Side-chain replacements in a minibinder against a Bacillus DUF5082 protein

The target was a DUF5082 domain-containing protein from Bacillus.

Target sequence: MIDDGIALERKIKRKIYQEDIHSLQLYVKDVNAAIDELRQESSSILKAHQTYINGWRGQAREMYDALLDDLDRAESRVYDKLRTIKEQADEEIERLQLKAEELI

Starting minibinder sequence: MSKAEALYKAIRKMARKYERGEIETDEEFKRAVHEEWVEENGLDPDDPEVIDDVEQAVKGRELFIAIDRIKRLAEAL

A model of the two together, with the target as the first chain:
Amino acid sequence: MIDDGIALERKIKRKIYQEDIHSLQLYVKDVNAAIDELRQESSSILKAHQTYINGWRGQAREMYDALLDDLDRAESRVYDKLRTIKEQADEEIERLQLKAEELI
Amino acid sequence: MSKAEALYKAIRKMARKYERGEIETDEEFKRAVHEEWVEENGLDPDDPEVIDDVEQAVKGRELFIAIDRIKRLAEAL
Repeated sequence: MIDDGIALERKIKRKIYQEDIHSLQLYVKDVNAAIDELRQESSSILKAHQTYINGWRGQAREMYDALLDDLDRAESRVYDKLRTIKEQADEEIERLQLKAEELI
Repeated sequence: MSKAEALYKAIRKMARKYERGEIETDEEFKRAVHEEWVEENGLDPDDPEVIDDVEQAVKGRELFIAIDRIKRLAEAL
């Protein structure tokens, strides 16, 4: 009787852990997609720089020159934050997996 | 605000409209940027240098859109 209640409680806890793991795995997938999008945008900027910079002058050139510093800082900030978020999510997934295995 | 800074803000504004489907063609985009920048800064719309500056900036539309997307992502995080 009491042992049956304990077994049921463990089964319910394992299910909750597995649901949390699944949600975090979906979140990590979204974070990886954001990192890939950033890489694609950065590659497009580099290609455009190489294609157009020598032909640009006037206000368009001044505009681009003024944006370069802001861009570098923004790119670095985004990569650092996404990497940290991913690392924290992966660590939590591992922690939850260990907890779920303890209840088998 | 400098003329260059105003040009970027005009491009950013119209690029966001393009993303939303409120501007549908590159020609509409060029006209919208030209009108916004000229109005904001009291420029002569028929000045060849003004026309050339807008044309150069519009050629780099994808570059400026990519920069804006990265900056928006940085602000969201």

Nothing was measured in the laboratory: all structures and binding effects were computational predictions.

The first variant combined A4E, D52T and F64K in the binder and scored far below the starting design. Originally, A4 in helix 1 lay against target E62 and M63. In helix 3, D52 formed a salt bridge with target R57, and F64 nestled among target W56, M63, Y64 and L67. The variant could not be placed reliably on the target. A charged lysine in that hydrophobic patch was a plausible cause, though the replacements were not tested separately.

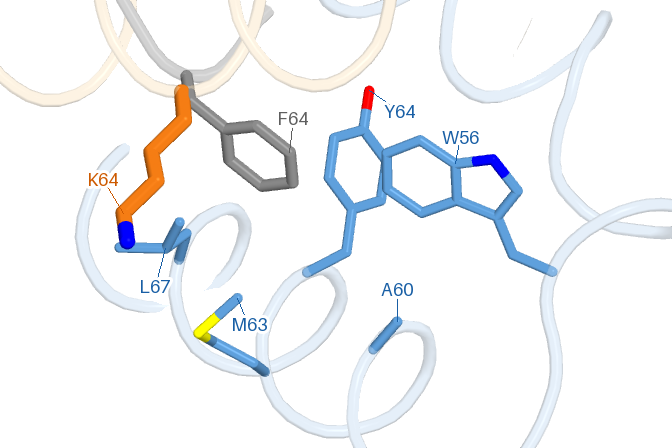
Binder F64K beside target W56, M63, Y64 and L67, with the old side chain in gray, the new one in orange and target residues in blue. These views use one predicted model apiece and draw its polar contacts as dashes; some don't hold up in repeat predictions, and the text doesn't count them.

L77A came out behind the starting design in the prediction. The binder's terminal leucine had rested on target V78, K81 and L82. With alanine the binding arrangement became uncertain, perhaps because a lone methyl group could not cover that surface.

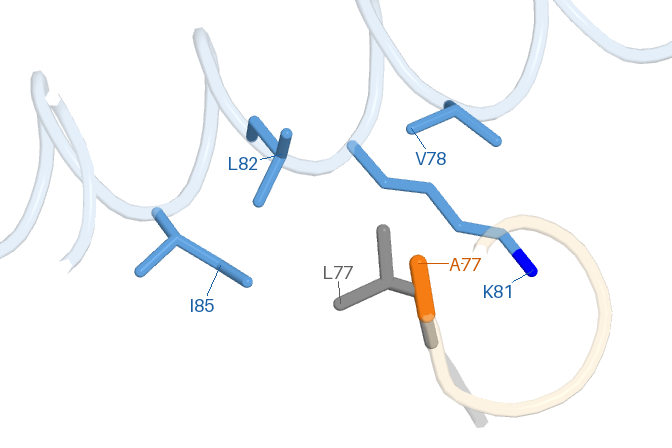
Binder L77A with target V78, K81, L82 and I85.

With L7Y, Q56S and F64Y together, predicted affinity was lower than at the start. Binder L7 had touched target Q59 and M63, while binder Q56 had lain against target W56 and hydrogen-bonded to the backbone of target R57. No dependable complex emerged. Serine may have been too short, or the tyrosines may have brought hydroxyl groups into largely nonpolar surroundings.

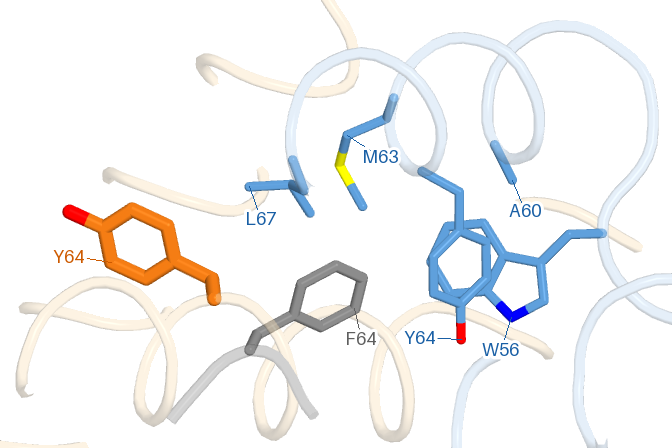
Binder F64Y among target W56, M63, Y64 and L67.

Q56P alone was computed to be strongly unfavorable. In the starting design, this helix 3 glutamine also shared a backbone hydrogen bond with target W56. Proline lacks a backbone amide hydrogen and tends to bend helices, so it may have disturbed both the contacts and the helix, although the model was too uncertain to show this.

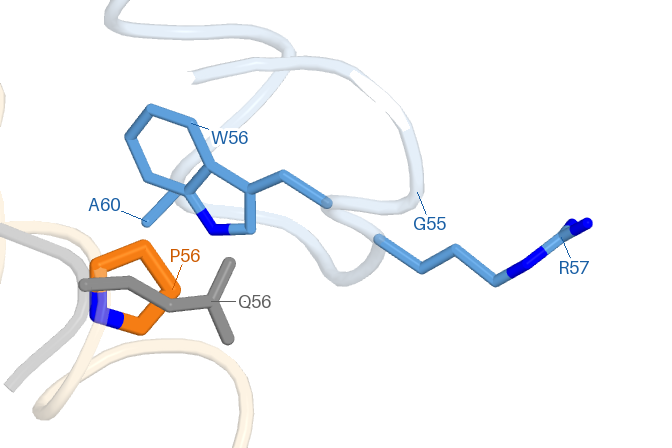
Binder Q56P near target G55, W56, R57 and A60.

Q56G, at the same position, scored far below the starting design. Its placement was also unresolved. Glycine offered no side chain to lay against target W56, and its flexibility probably made the helix less stable.

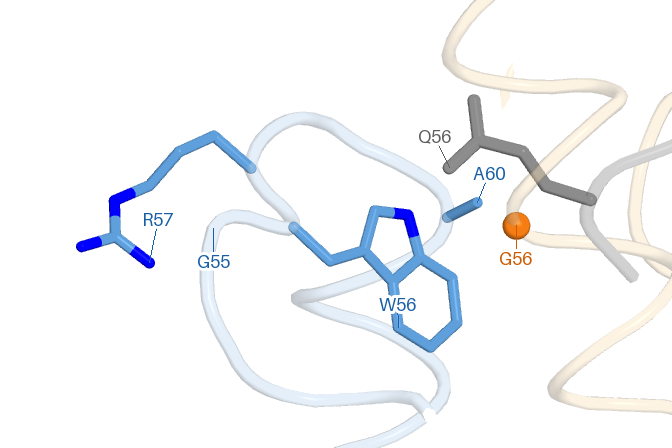
Binder Q56G near target G55, W56, R57 and A60.

I11F came out ahead in the prediction and became the running best. Both residues at this helix 1 position touched target M63, but an aromatic ring may have suited the methionine better, offering a broad face to its polarizable sulfur. Nearby, binder Y8 gained contact with target A66 and a hydrogen bond to target D70. The design advanced despite some losses, including the salt bridge from binder D52 to target R57.

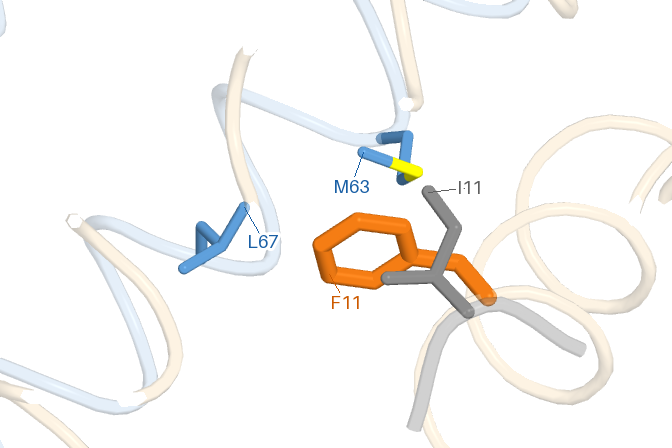
Binder I11F with target M63 and L67, the old binder laid onto the new pose.

Adding A4E, Y8L and A57G to the I11F design made predicted affinity much lower. Binder A4 had sat against target Q59 and E62, Y8 had stretched from target M63 to D70, and A57 had touched target M63. The variant had no trustworthy pose. The new glutamate may have been repelled by target E62, while leucine gave up the tyrosine hydroxyl and glycine may have loosened helix 3.

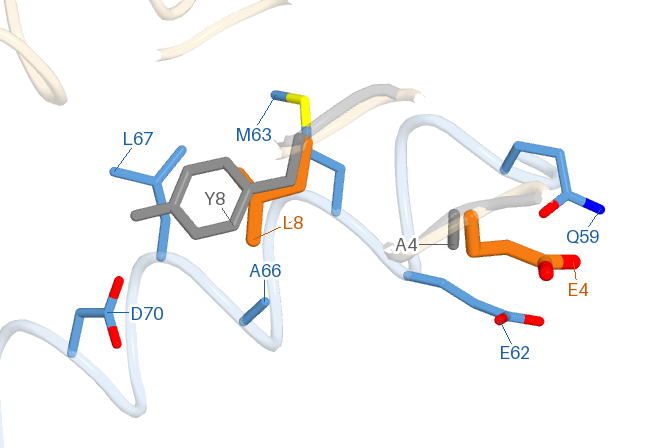
Binder Y8L and A4E with target Q59, E62, M63, A66, L67 and D70, the variant laid onto the earlier design's pose.

A4R finished far behind the running best in the prediction. Arginine might have been expected to pair with target E62, yet no convincing complex formed in the model. Since variants with either charge here had fared badly, the site seemed to call for nonpolar contact more than for an ion pair.

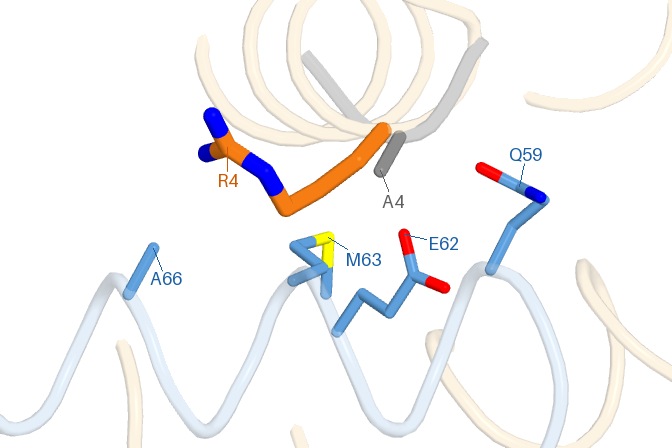
Binder A4R beside target Q59, E62, M63 and A66.

The combination of A4L, Y8L and G60A scored far above the running best and was carried forward along with I11F. Binder L4 kept the backbone hydrogen bond to target Q59 and lay across target E62 and M63. L8 retained contact with target M63 and A66, though not with L67 or D70. Binder G60 had lacked a steady partner, whereas A60 met target Y64 and probably also steadied helix 3.

Elsewhere, binder F11 reached target L67, R12 formed a salt bridge with target D70, and L63 met target L46. A closer hydrophobic fit around target M63 and Y64 was a reasonable explanation, but no single replacement could take the credit. Y8L had also appeared in a losing variant, a reminder that a combined result says little about any one member.

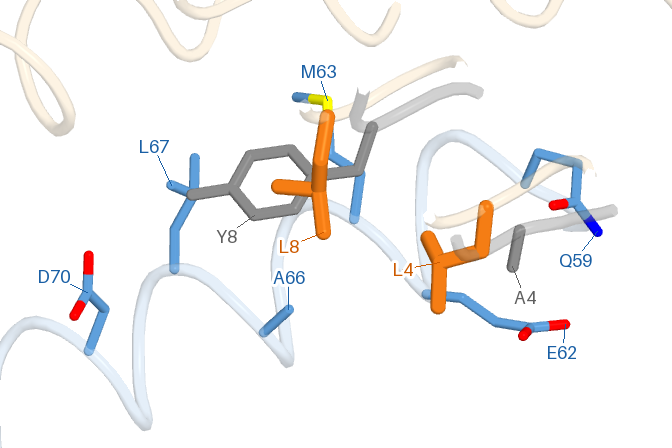
Binder Y8L and A4L with target Q59, E62, M63, A66, L67 and D70.

On this new running best, F11M was computed to be highly unfavorable. The phenylalanine had covered target M63 and L67, but methionine only grazed M63. Binder F64 picked up contact with those residues, while A60 lost target Y64. A flexible chain apparently could not stand in for the flat, rigid ring.

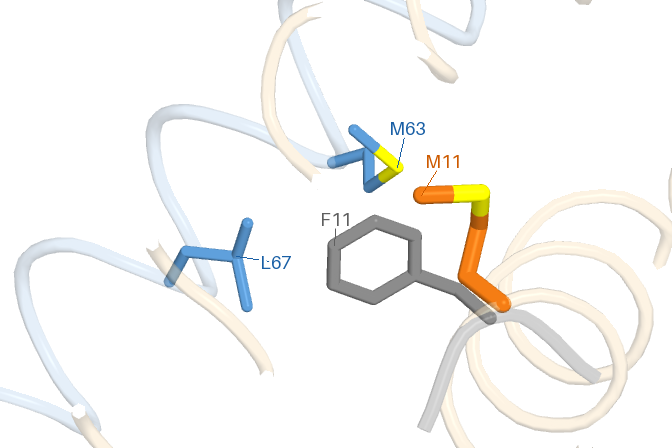
Binder F11M with target M63 and L67.

Predicted affinity was much lower with A60D. The binder's alanine had fitted against target Y64, and the aspartate variant could not be positioned with confidence. Burying a carboxylate beside that ring would probably strip away its water with little in return.

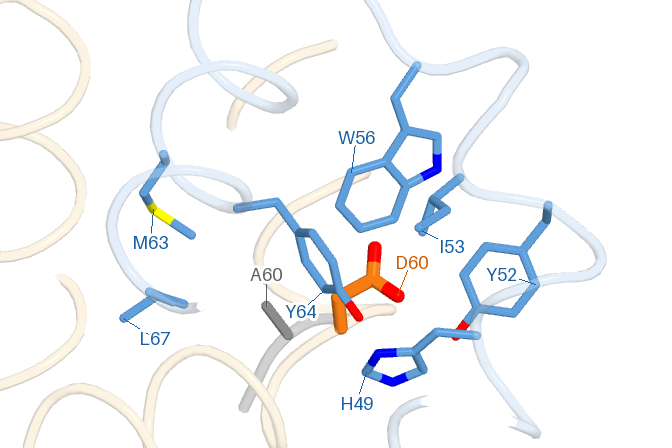
Binder A60D near target Y52, W56, M63 and Y64, the variant laid onto the earlier design's pose.

A variant carrying L4I, L8M and L77F came out far behind in the prediction. Binder I4 kept the leucine's partners, and M8 exchanged target A66 for L67. At the binder's end, L77 had touched target V31, K81 and I85, whereas F77 lay against target Y27, D30, V31, A34 and L82. Binder D53 also lost its hydrogen bond to the backbone of target Q59. The terminal ring may have shifted helix 3, but its effect was not isolated.

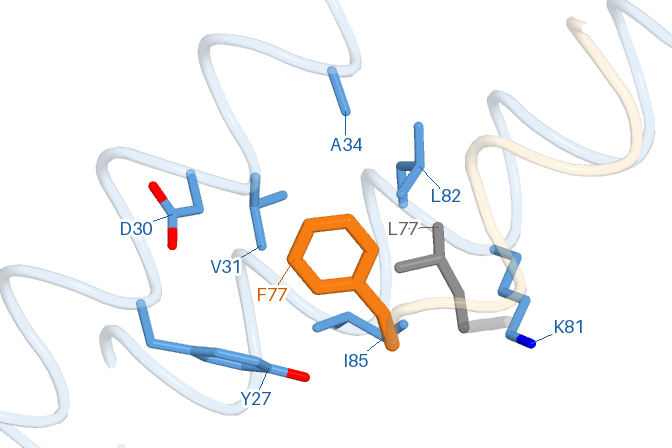
Binder L77F among target Y27, D30, V31, A34, K81, L82 and I85.

K71R scored far below the running best. Either side chain formed a salt bridge from helix 3 to target D70, so the local contacts did not explain the result. Farther away, binder K3, A60 and L63 lost contact with target Q59, Y64 and L46, respectively, which suggested a change in how the binder sat.

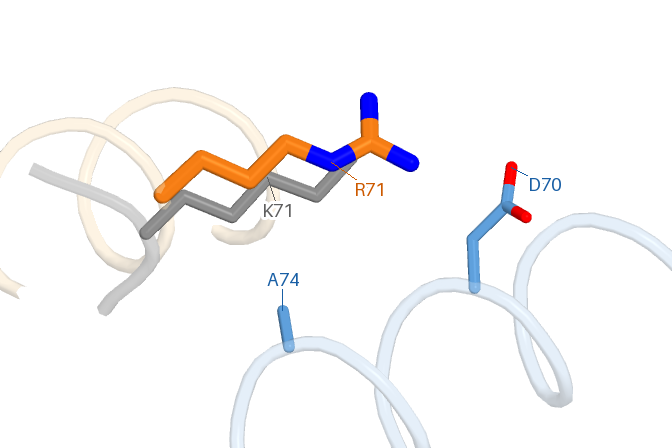
Binder K71R with target D70 and A74.

The replacement L73I was computed to be unfavorable. Near the end of helix 3, leucine had reached target A34, I35 and L38, while isoleucine touched target V78 instead. Binder L77 also lost target I85. Isoleucine is the same size as leucine but branches closer to the backbone, so shape was the likely issue.

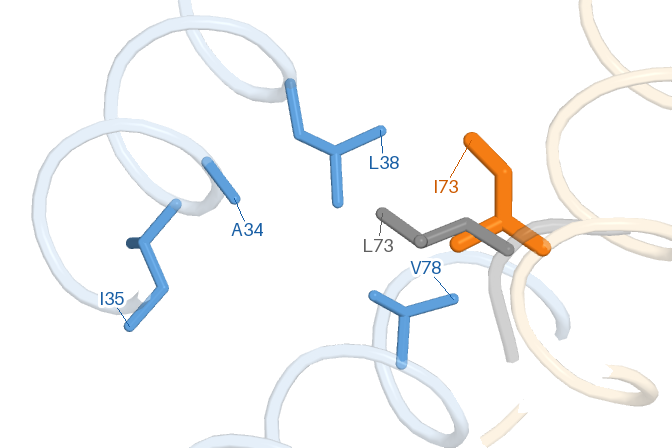
Binder L73I with target A34, I35, L38 and V78.

Together, L7I, I67V and L73F gave a much lower predicted affinity. In the running best, L7 touched target Q59 and M63, and I67 lay on target L67, D70 and L71. The variant's geometry remained unclear. Every replacement was hydrophobic, but valine may have left a gap, phenylalanine may have crowded the patch around target I35, and isoleucine may have fitted helix 1 less well.

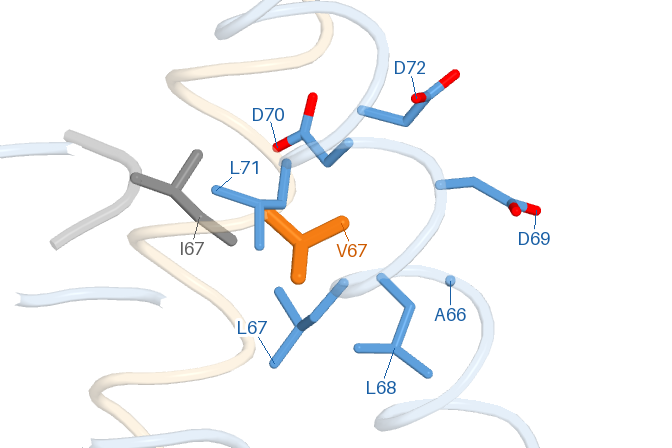
Binder I67V near target L67, D70 and L71, the variant laid onto the earlier design's pose.

The prediction put the variant with L8M, K59V and L63Y far behind the running best. Binder L8 had contacted target M63 and A66, K59 had leaned on target W56, and L63 had touched target L46 and Y64. Without a reliable model, the causes were conjecture: valine lacked the reach of lysine, and tyrosine may have been too bulky for the leucine's place.

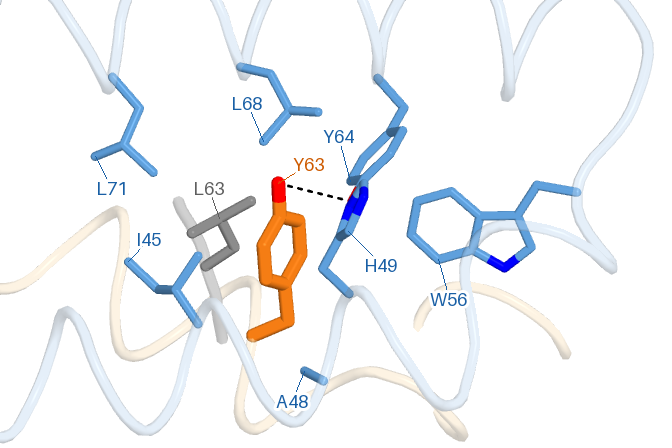
Binder L63Y among target I45, H49, W56, Y64 and L68.

L77A, now made on the running best, scored far below it. The leucine had covered target V31, K81 and I85, and shortening it again left the binding mode in doubt. Losses in both backgrounds suggested that this terminal residue served as a hydrophobic anchor.

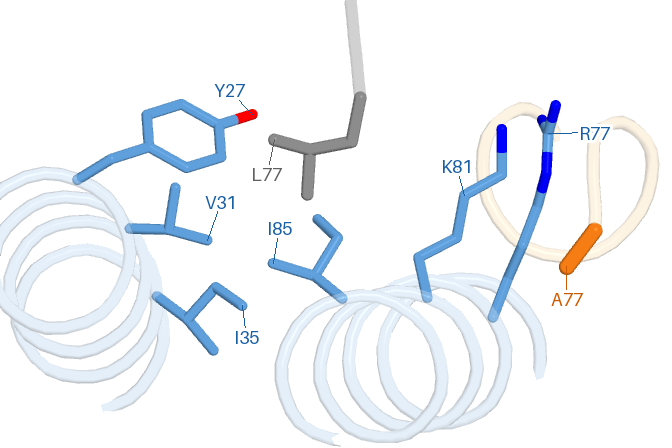
Binder L77A near target V31, K81 and I85, the variant laid onto the earlier design's pose.

For Q56W, the computed effect was strongly unfavorable. The binder's glutamine had still rested against target W56, and the tryptophan variant found no well-defined placement. Its large ring may not have fitted beside that target loop. Taken with the serine, proline and glycine variants, this pointed to a need for a slender, helix-friendly side chain of moderate length.

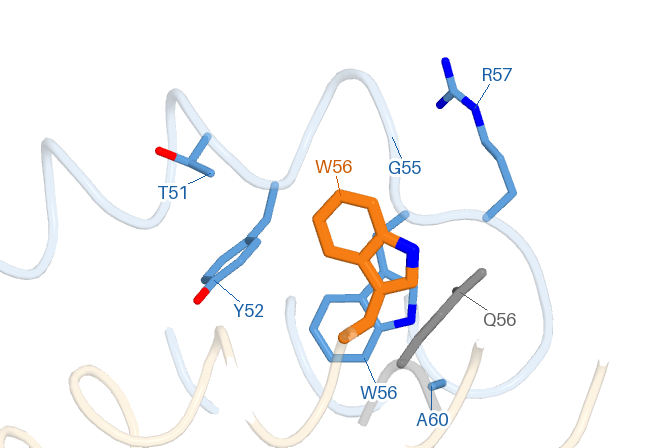
Binder Q56W beside target Y52, G55, W56 and R57.

L4I, K59R and A66G jointly came out far behind in the prediction. Binder L4 had lain on target E62 and M63, and K59 on target W56, while binder A66 only brushed target S42 and I45. The new contacts could not be assigned reliably. Glycine may have weakened helix 3, and the other replacements may have altered the fit.

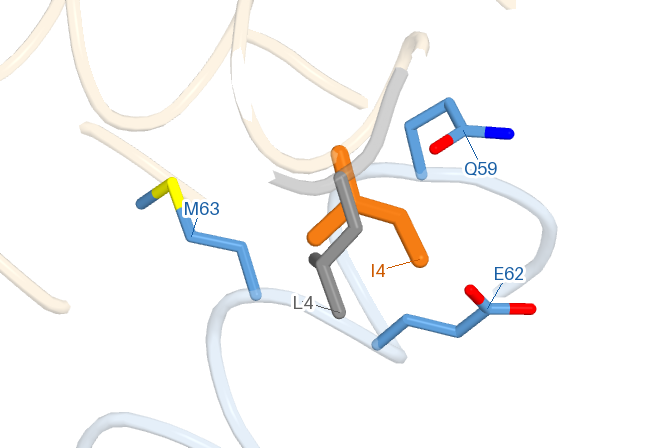
Binder L4I with target Q59, E62 and M63.

The best design overall carried A4L, Y8L, I11F and G60A, and its predicted affinity was much higher than that of the starting design, with a confidently modelled interface.

Final minibinder sequence: MSKLEALLKAFRKMARKYERGEIETDEEFKRAVHEEWVEENGLDPDDPEVIDDVEQAVKARELFIAIDRIKRLAEAL

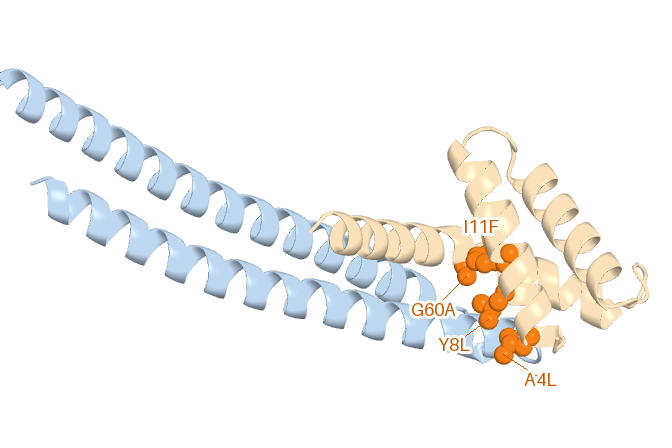
The whole final complex, with the target in pale blue, the binder in pale orange and the side chains that differ from the start as orange spheres.

The predictions favored a binder that surrounded target M63 with nonpolar side chains: leucines at 4, 7 and 8, phenylalanine at 11 and alanine at 57, with a small alanine at 60 against target Y64. Of the retained replacements, only I11F was tested alone. Along binder helix 3, the preferred design kept Q56 and K59 against target W56, followed by a hydrophobic stripe of L63, I67, I70 and L73 that ended in the L77 anchor. Binder R12 and K71 paired with target D70, R69 paired with target E41, and D53 hydrogen-bonded to the target backbone at Q59 and A60.

The predictions disfavored charge at binder position 4, aspartate at 60, proline, glycine or tryptophan at 56, and trimming L77 to alanine. Even the conservative F11M, K71R and L73I lowered predicted affinity, so this target appeared to require the right side-chain shape as well as the right chemical class.